The binder covered a surface of the target, a GST N-terminal domain-containing protein, made up of a short strand, the neighbouring helix and adjoining loops. The binder was a nanobody, numbered here sequentially along its chain, as was the target. All structures and binding outcomes were computational estimates, and none was measured.

Target sequence: MLELYHFESCPYCQKVRNKLEELDVSYVSHPSLQGSRNRERAKKLTAEVQFPLLVDTDRNVVMIESDDICKYLEEHYGKRKS

Starting nanobody: QVQLVESGGGLVQAGGSLRLSCAASGRTSSISSMGWFRQAPGKEREIVGAIRWRTGRTYYADSVRGRVTISRDYAQNTVYLQMNSLKPEDTAVYYCAATSIINLTDDIEKWIFMYWGQGTQVTVSS

Backbone model:
Amino acid sequence: MLELYHFESCPYCQKVRNKLEELDVSYVSHPSLQGSRNRERAKKLTAEVQFPLLVDTDRNVVMIESDDICKYLEEHYGKRKS
Amino acid sequence: QVQLVESGGGLVQAGGSLRLSCAASGRTSSISSMGWFRQAPGKEREIVGAIRWRTGRTYYADSVRGRVTISRDYAQNTVYLQMNSLKPEDTAVYYCAATSIINLTDDIEKWIFMYWGQGTQVTVSS
Repeated sequence: MLELYHFESCPYCQKVRNKLEELDVSYVSHPSLQGSRNRERAKKLTAEVQFPLLVDTDRNVVMIESDDICKYLEEHYGKRKS
Repeated sequence: QVQLVESGGGLVQAGGSLRLSCAASGRTSSISSMGWFRQAPGKEREIVGAIRWRTGRTYYADSVRGRVTISRDYAQNTVYLQMNSLKPEDTAVYYCAATSIINLTDDIEKWIFMYWGQGTQVTVSS
């Protein structure tokens, strides 16, 4: 299951949302505005909290950096692999 | 965003030792782990060992346990693989790998790496 910690106004988050849409991949959205419960949850997942933050529970990984997230999604969820 | 350059490969006699180096450059501040893989001809690439970059904790595959040591120079963004008591079955191309991904399990065979070096050949003759 993919889980995305993000917020609407974040341009780097938009890059990841666009990639997920391009790849036709479903995910759980965790809106993570300043002061939110989801932002506090994200702080427990990584020592350096940045958004977007992606969790893949099927592979037991957490990642930040929007370009790395997009590369990961293309490699593991890219349509050409099916 | 991360470039990896391996060095130190070559031909060595069985029972001998060899030290591989891998220097990382580019966006190195995001590296969470580095590792060493190897691939013999006609076989799948397999992990040799890995290091969590911030803590320095090391992990090793069972096939090499006790014969290899991973270390790092944190300031130079360089990881090392010291191999001792080399056997002909250690002959392979050795790859340095790095990732910004936080792998939650300690089972390094499940770890996902995003950046790969070109590889360096290690040949162990009998």

The starting model bound mainly through CDR3, the third antigen-binding loop, which ran alongside target strand N60 to M63 and reached the helix bearing target D68, K71, Y72 and H76. Each design was made from, and compared with, the best design so far, called the baseline.

## S100Y, N103H and I112L

The first design altered three CDR3 residues: S100 had hydrogen-bonded to target D68, N103 had grazed target N60 and V61, and I112 had rested against target R59 and H76. It came out far behind in the prediction and was dropped. No reliable binding arrangement emerged, so the contacts could not show which mutation was responsible.

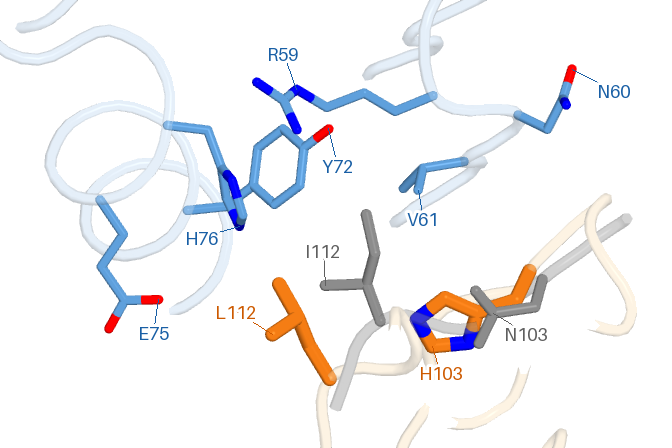
I112L and N103H near target R59, N60, V61 and H76, with old side chains gray, new ones orange and target residues blue. Throughout, dashed lines are the polar contacts of just the one model drawn; only those that persist from model to model count as bonds in the text.

## R54Y, I101L and L104F

In CDR2, R54 had only brushed target A47. In CDR3, I101 had nestled among target V61, M63 and Y72, while L104 had lain against target N60 and V62, sharing a backbone hydrogen bond with the former. The mutations were predicted to destabilize the complex greatly and were discarded. The binder could not be placed with confidence, perhaps because the strand required particular side-chain shapes as well as hydrophobicity.

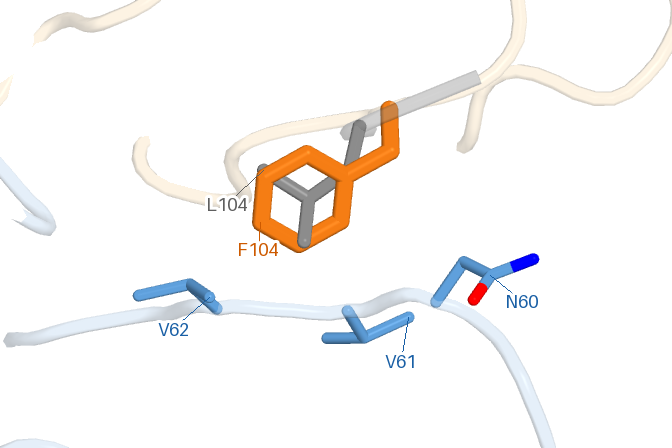
L104F beside target N60, V61 and V62.

## S100G and L104A

These mutations removed the hydroxyl that had bonded to target D68 and trimmed the leucine that had covered target N60 and V62. They were expected to reduce affinity sharply, and the baseline stood. No dependable model resulted, although lost packing and a more flexible loop were both plausible causes.

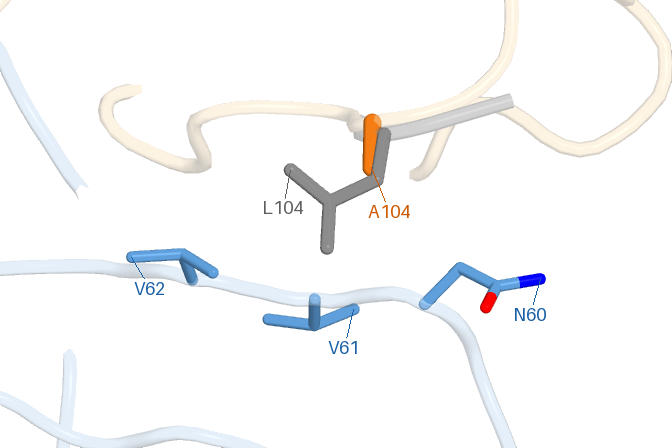
L104A next to target N60, V61 and V62.

## S30N and T55S

S30, in CDR1, had made glancing contact with target E65 and D68, whereas T55, in CDR2, had no consistent partner. The design came out about level in the prediction and was not adopted. N30 lay against target E65 and hydrogen-bonded to it, but such a bond may have done little more than replace one with water.

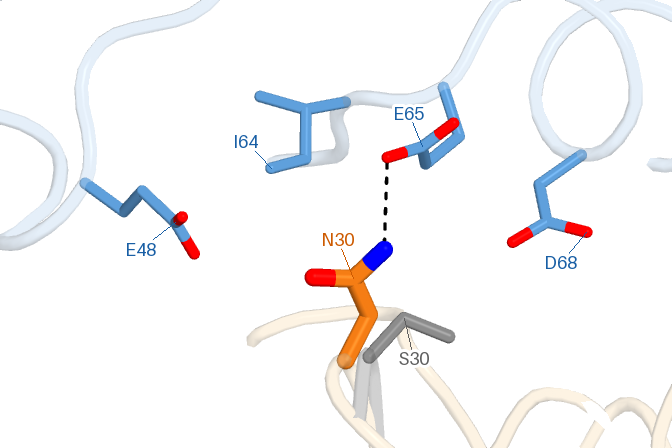
S30N among target E48, I64, E65 and D68.

## S100D and Y115F

Both original CDR3 residues had formed hydrogen bonds with target D68. Replacing them was predicted to destabilize the complex, so neither mutation was kept. D100 pressed a negative charge against target D68, which F115 now scarcely reached, and binder I112 lost contact with target H76. Charge repulsion was a likely contributor, though it could not be separated from the loss of the tyrosine hydroxyl.

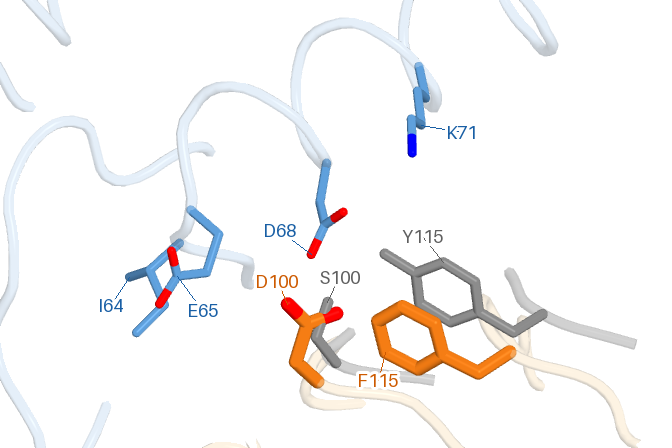
S100D and Y115F with target E65, D68 and K71.

## S30L, I102W, L104S and I112S

Binder S30 had skimmed target E65 and D68. In CDR3, I102 had contacted target T46 and V62, L104 target N60 and V62, and I112 target R59 and H76; I102 and L104 had also made backbone bonds to the strand. The design fell far behind in the prediction and was set aside. It yielded no credible pose, possibly because tryptophan crowded the strand while the serines stripped away nonpolar contact.

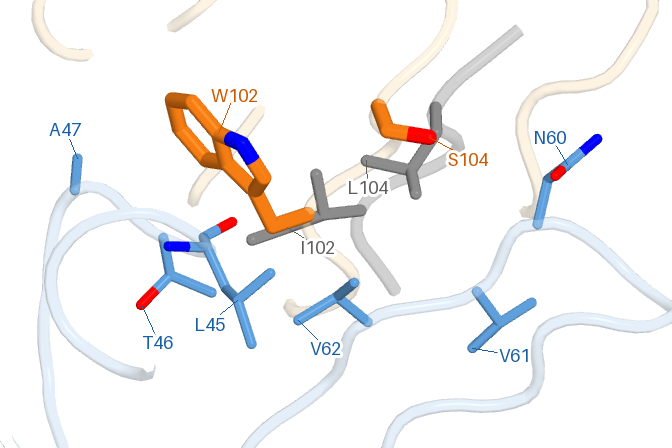
I102W and L104S near target T46, N60 and V62.

## R27Y, S100G and L104F

R27, in CDR1, had just reached target E65, while binder S100 had bonded to target D68 and L104 had leaned on target N60 and V62. This combination was expected to reduce affinity greatly and was rejected. Its binding geometry remained uncertain. S100G and L104F had each now appeared in two unfavourable designs, but never alone.

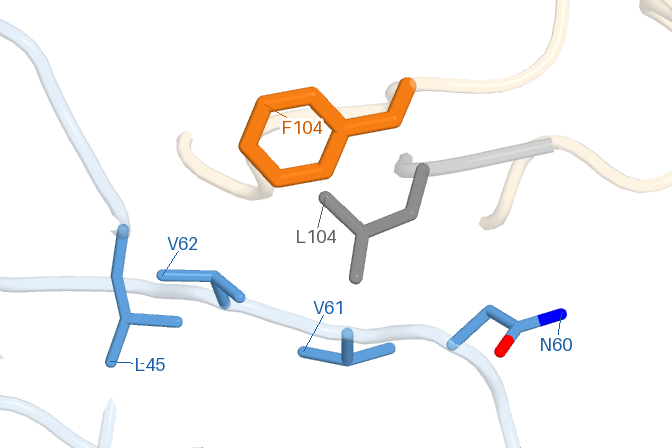
L104F with target L45, N60, V61 and V62.

## I101E, T105L, M114Q and Y115F

Within CDR3, I101 had occupied the patch of target V61, M63 and Y72, and T105 had brushed target N60. Binder M114 had lain across target D68 and K71, with Y115 bonding to that aspartate. The mutations were predicted to destabilize the complex severely, leaving the baseline unchanged. No trustworthy pose was found; placing glutamate on a hydrophobic patch was one likely cost.

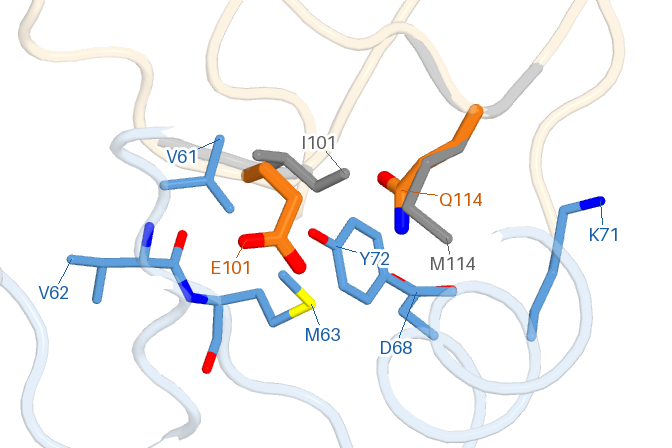
I101E and M114Q, overlaid on the baseline pose, with target V61, M63, D68, K71 and Y72.

## N103E and T105S

Both CDR3 residues had lightly touched target N60, and N103 had also grazed target V61. In the prediction the pair came out far behind, and it was not retained. The binder had no well-defined placement, and the faint original contacts did not explain so large an effect. These residues may have helped to shape the loop.

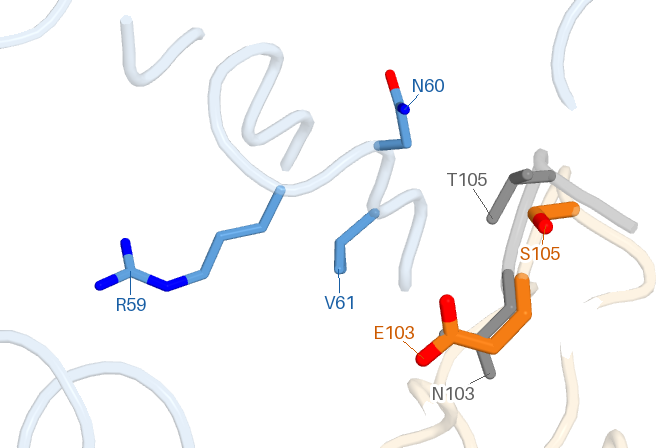
N103E and T105S beside target R59, N60 and V61.

## R27Y, S100K, I101V and M114E

Binder R27 had skimmed target E65, S100 had bonded to target D68, I101 had covered target V61, M63 and Y72, and M114 had met target D68 and K71. The set was expected to reduce affinity substantially and was abandoned. The new contacts could not be modelled reliably. Valine may have underfilled the patch, or glutamate may have been repelled by target D68.

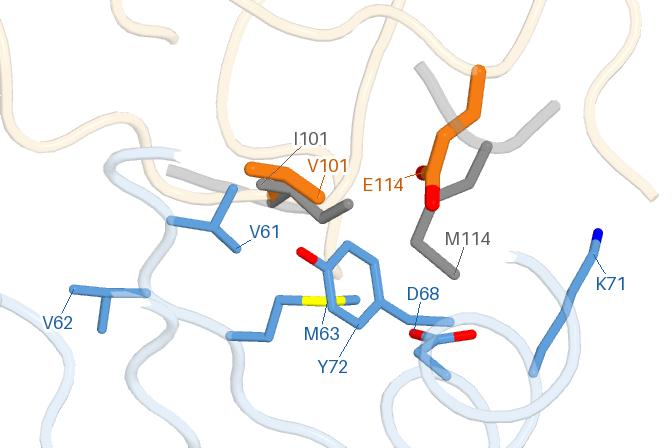
I101V and M114E near target V61, M63, D68, K71 and Y72.

## S30N, I31L and S100R

In CDR1, S30 had grazed target E65 and D68, and I31 had lacked any persistent contact; in CDR3, S100 had hydrogen-bonded to target D68. The design came out ahead in the prediction and became the baseline with all three mutations. R100 formed a salt bridge with target D68, whereas N30 only brushed target E48 and E65 and L31 still had no regular partner. The new charge pair was the most plausible explanation, although its effect was not isolated.

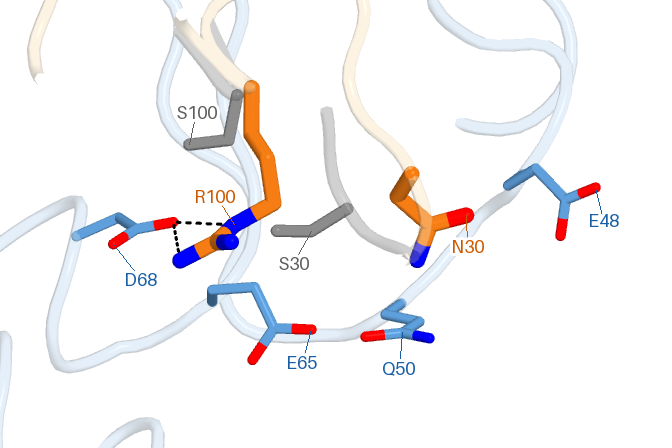
S100R and S30N with target E48, Q50, E65 and D68.

## R54F, R100K and I101W

In the new baseline, binder R54 and R100 had formed salt bridges with target E48 and D68, respectively, and I101 had sat on target V61, M63 and Y72. Their replacement was predicted to destabilize the complex strongly and was not carried forward. F54 had no lasting contact, and K100 touched target D68 without a salt bridge. W101 lay against target M63, K71 and Y72 and bonded to the backbone of target D68, while binder I112 exchanged target R59 for V61. The tryptophan's contacts apparently could not offset the lost charge pairs and rearranged packing.

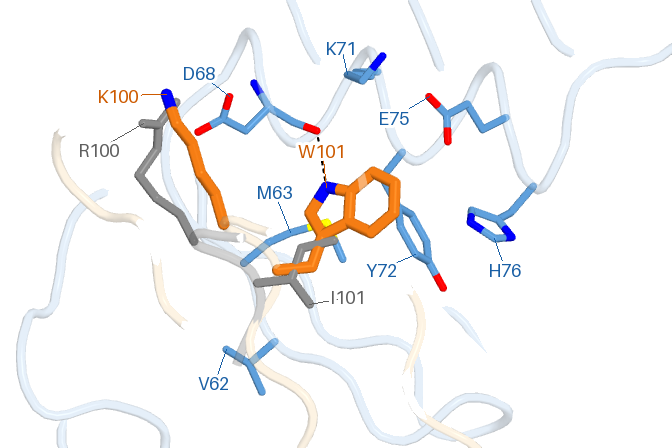
I101W and R100K among target M63, D68, K71 and Y72.

## M114L and Y115F

Near the end of CDR3, M114 had rested on target D68 and K71, and Y115 had hydrogen-bonded to target D68. The mutations were expected to enhance affinity, and both entered the baseline. L114 kept the same partners, while F115 lost the bond and only skimmed target D68 and K71. The contacts did not account for the gain, though the less flexible leucine may have settled against the helix at lower entropic cost.

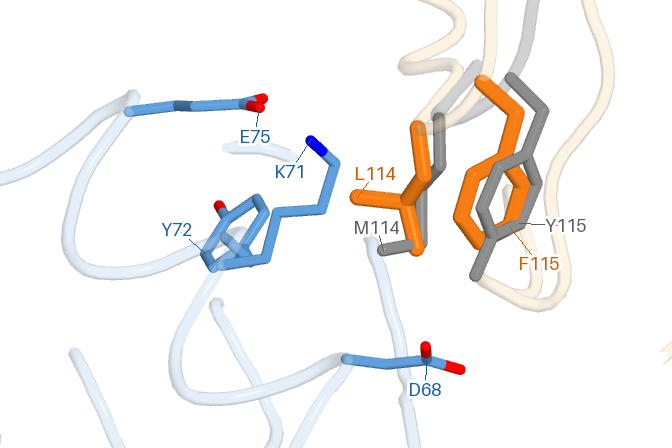
M114L and Y115F against target D68, K71, Y72 and E75.

## N30R, T55S, R57K and F115Y

Binder N30 had lain at the fringe of target E48 and E65, and F115 at the fringe of target D68 and K71. Neither T55 nor R57, in CDR2, had a stable contact. This design was predicted to stabilize the complex and became the baseline. R30 formed salt bridges with target E48 and E65 and a hydrogen bond with target Q50. The restored Y115 bonded to target D68 and leaned on target K71, while S55 and K57 remained unengaged. Arginine's reach and charge probably suited the acidic loops, but the gain could not be assigned to one mutation.

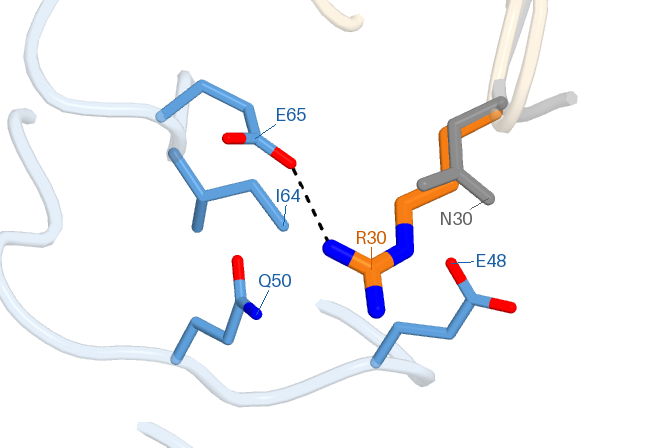
N30R with target E48, Q50, I64 and E65.

## R100S and L114M

These CDR3 mutations restored starting residues where R100 had formed a salt bridge with target D68 and L114 had contacted target D68, K71 and Y72. The prediction put the design far behind, and the baseline was retained. S100 offered only a hydrogen bond to target D68 and M114 missed target Y72, although binder R30 gained packing against target E65. This supported a contribution from R100, L114 or both.

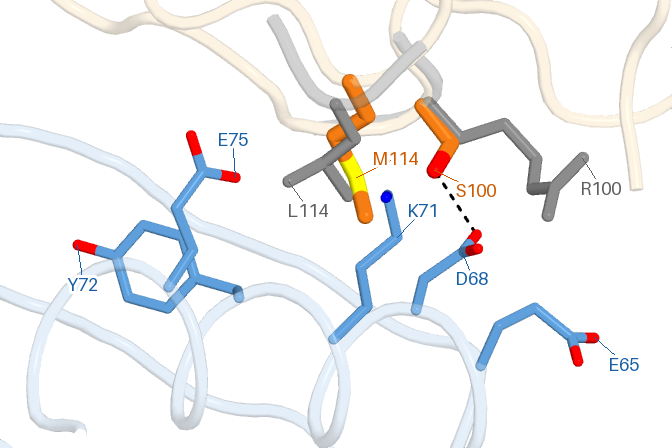
L114M and R100S near target E65, D68, K71 and Y72.

## R100K and L104M

In CDR3, R100 had paired with target D68, and L104 had covered target N60 and V62 while bonding to the strand backbone. The mutations were expected to reduce affinity greatly and were discarded. No convincing complex was obtained. Since charge and hydrophobicity were conserved, arginine's broad guanidinium group or leucine's branched shape may have mattered.

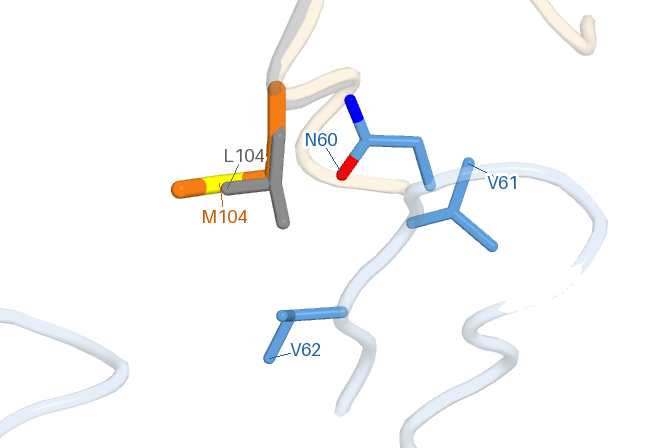
L104M beside target N60, V61 and V62.

## The resulting interface

The best design overall was the baseline established by N30R, T55S, R57K and F115Y. It differed from the start by S30R, I31L, T55S, R57K, S100R and M114L, and came out far ahead of it in the prediction, with a confidently modelled interface.

Final nanobody: QVQLVESGGGLVQAGGSLRLSCAASGRTSRLSSMGWFRQAPGKEREIVGAIRWRSGKTYYADSVRGRVTISRDYAQNTVYLQMNSLKPEDTAVYYCAATRIINLTDDIEKWIFLYWGQGTQVTVSS

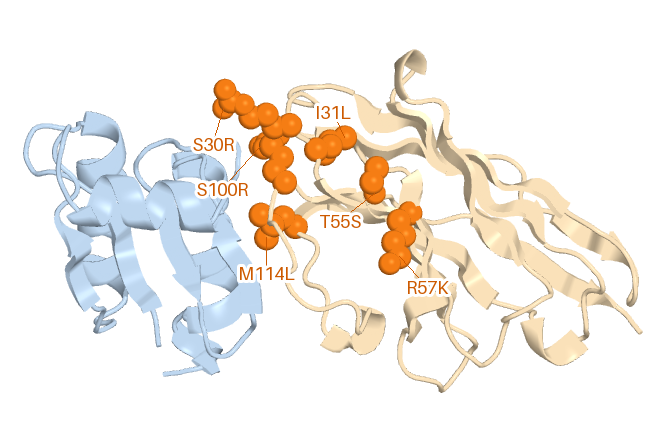
The whole final complex, with the target pale blue, the binder pale orange and side chains that differ from the start as orange spheres.

The predictions favoured a hydrophobic CDR3 core bordered by positive charge. Binder I101 covered target V61, M63 and Y72, I102 and L104 paired through their backbones with target V62 and N60, and I112 met target R59, Y72 and H76. Along the helix, the preferred design placed leucine at 114 against target D68, K71 and Y72, and an aromatic residue at 115, where tyrosine bonded to target D68 but phenylalanine also appeared in a favoured design. Arginines matched the acidic rim: binder R100 paired with target D68, R30 with target E48 and E65, R27 with target E65, and R54 with target E48.

The predictions disfavoured every design that altered binder positions 101 to 105 or 112, even conservatively, and those with aspartate, glycine, tyrosine or lysine at 100. Because mutations always came in groups, these cautions applied to combinations rather than to proven individual effects. Overall, the predictions favoured preserving the branched aliphatic side chains along the target's strand and offering arginine to the carboxylates around it.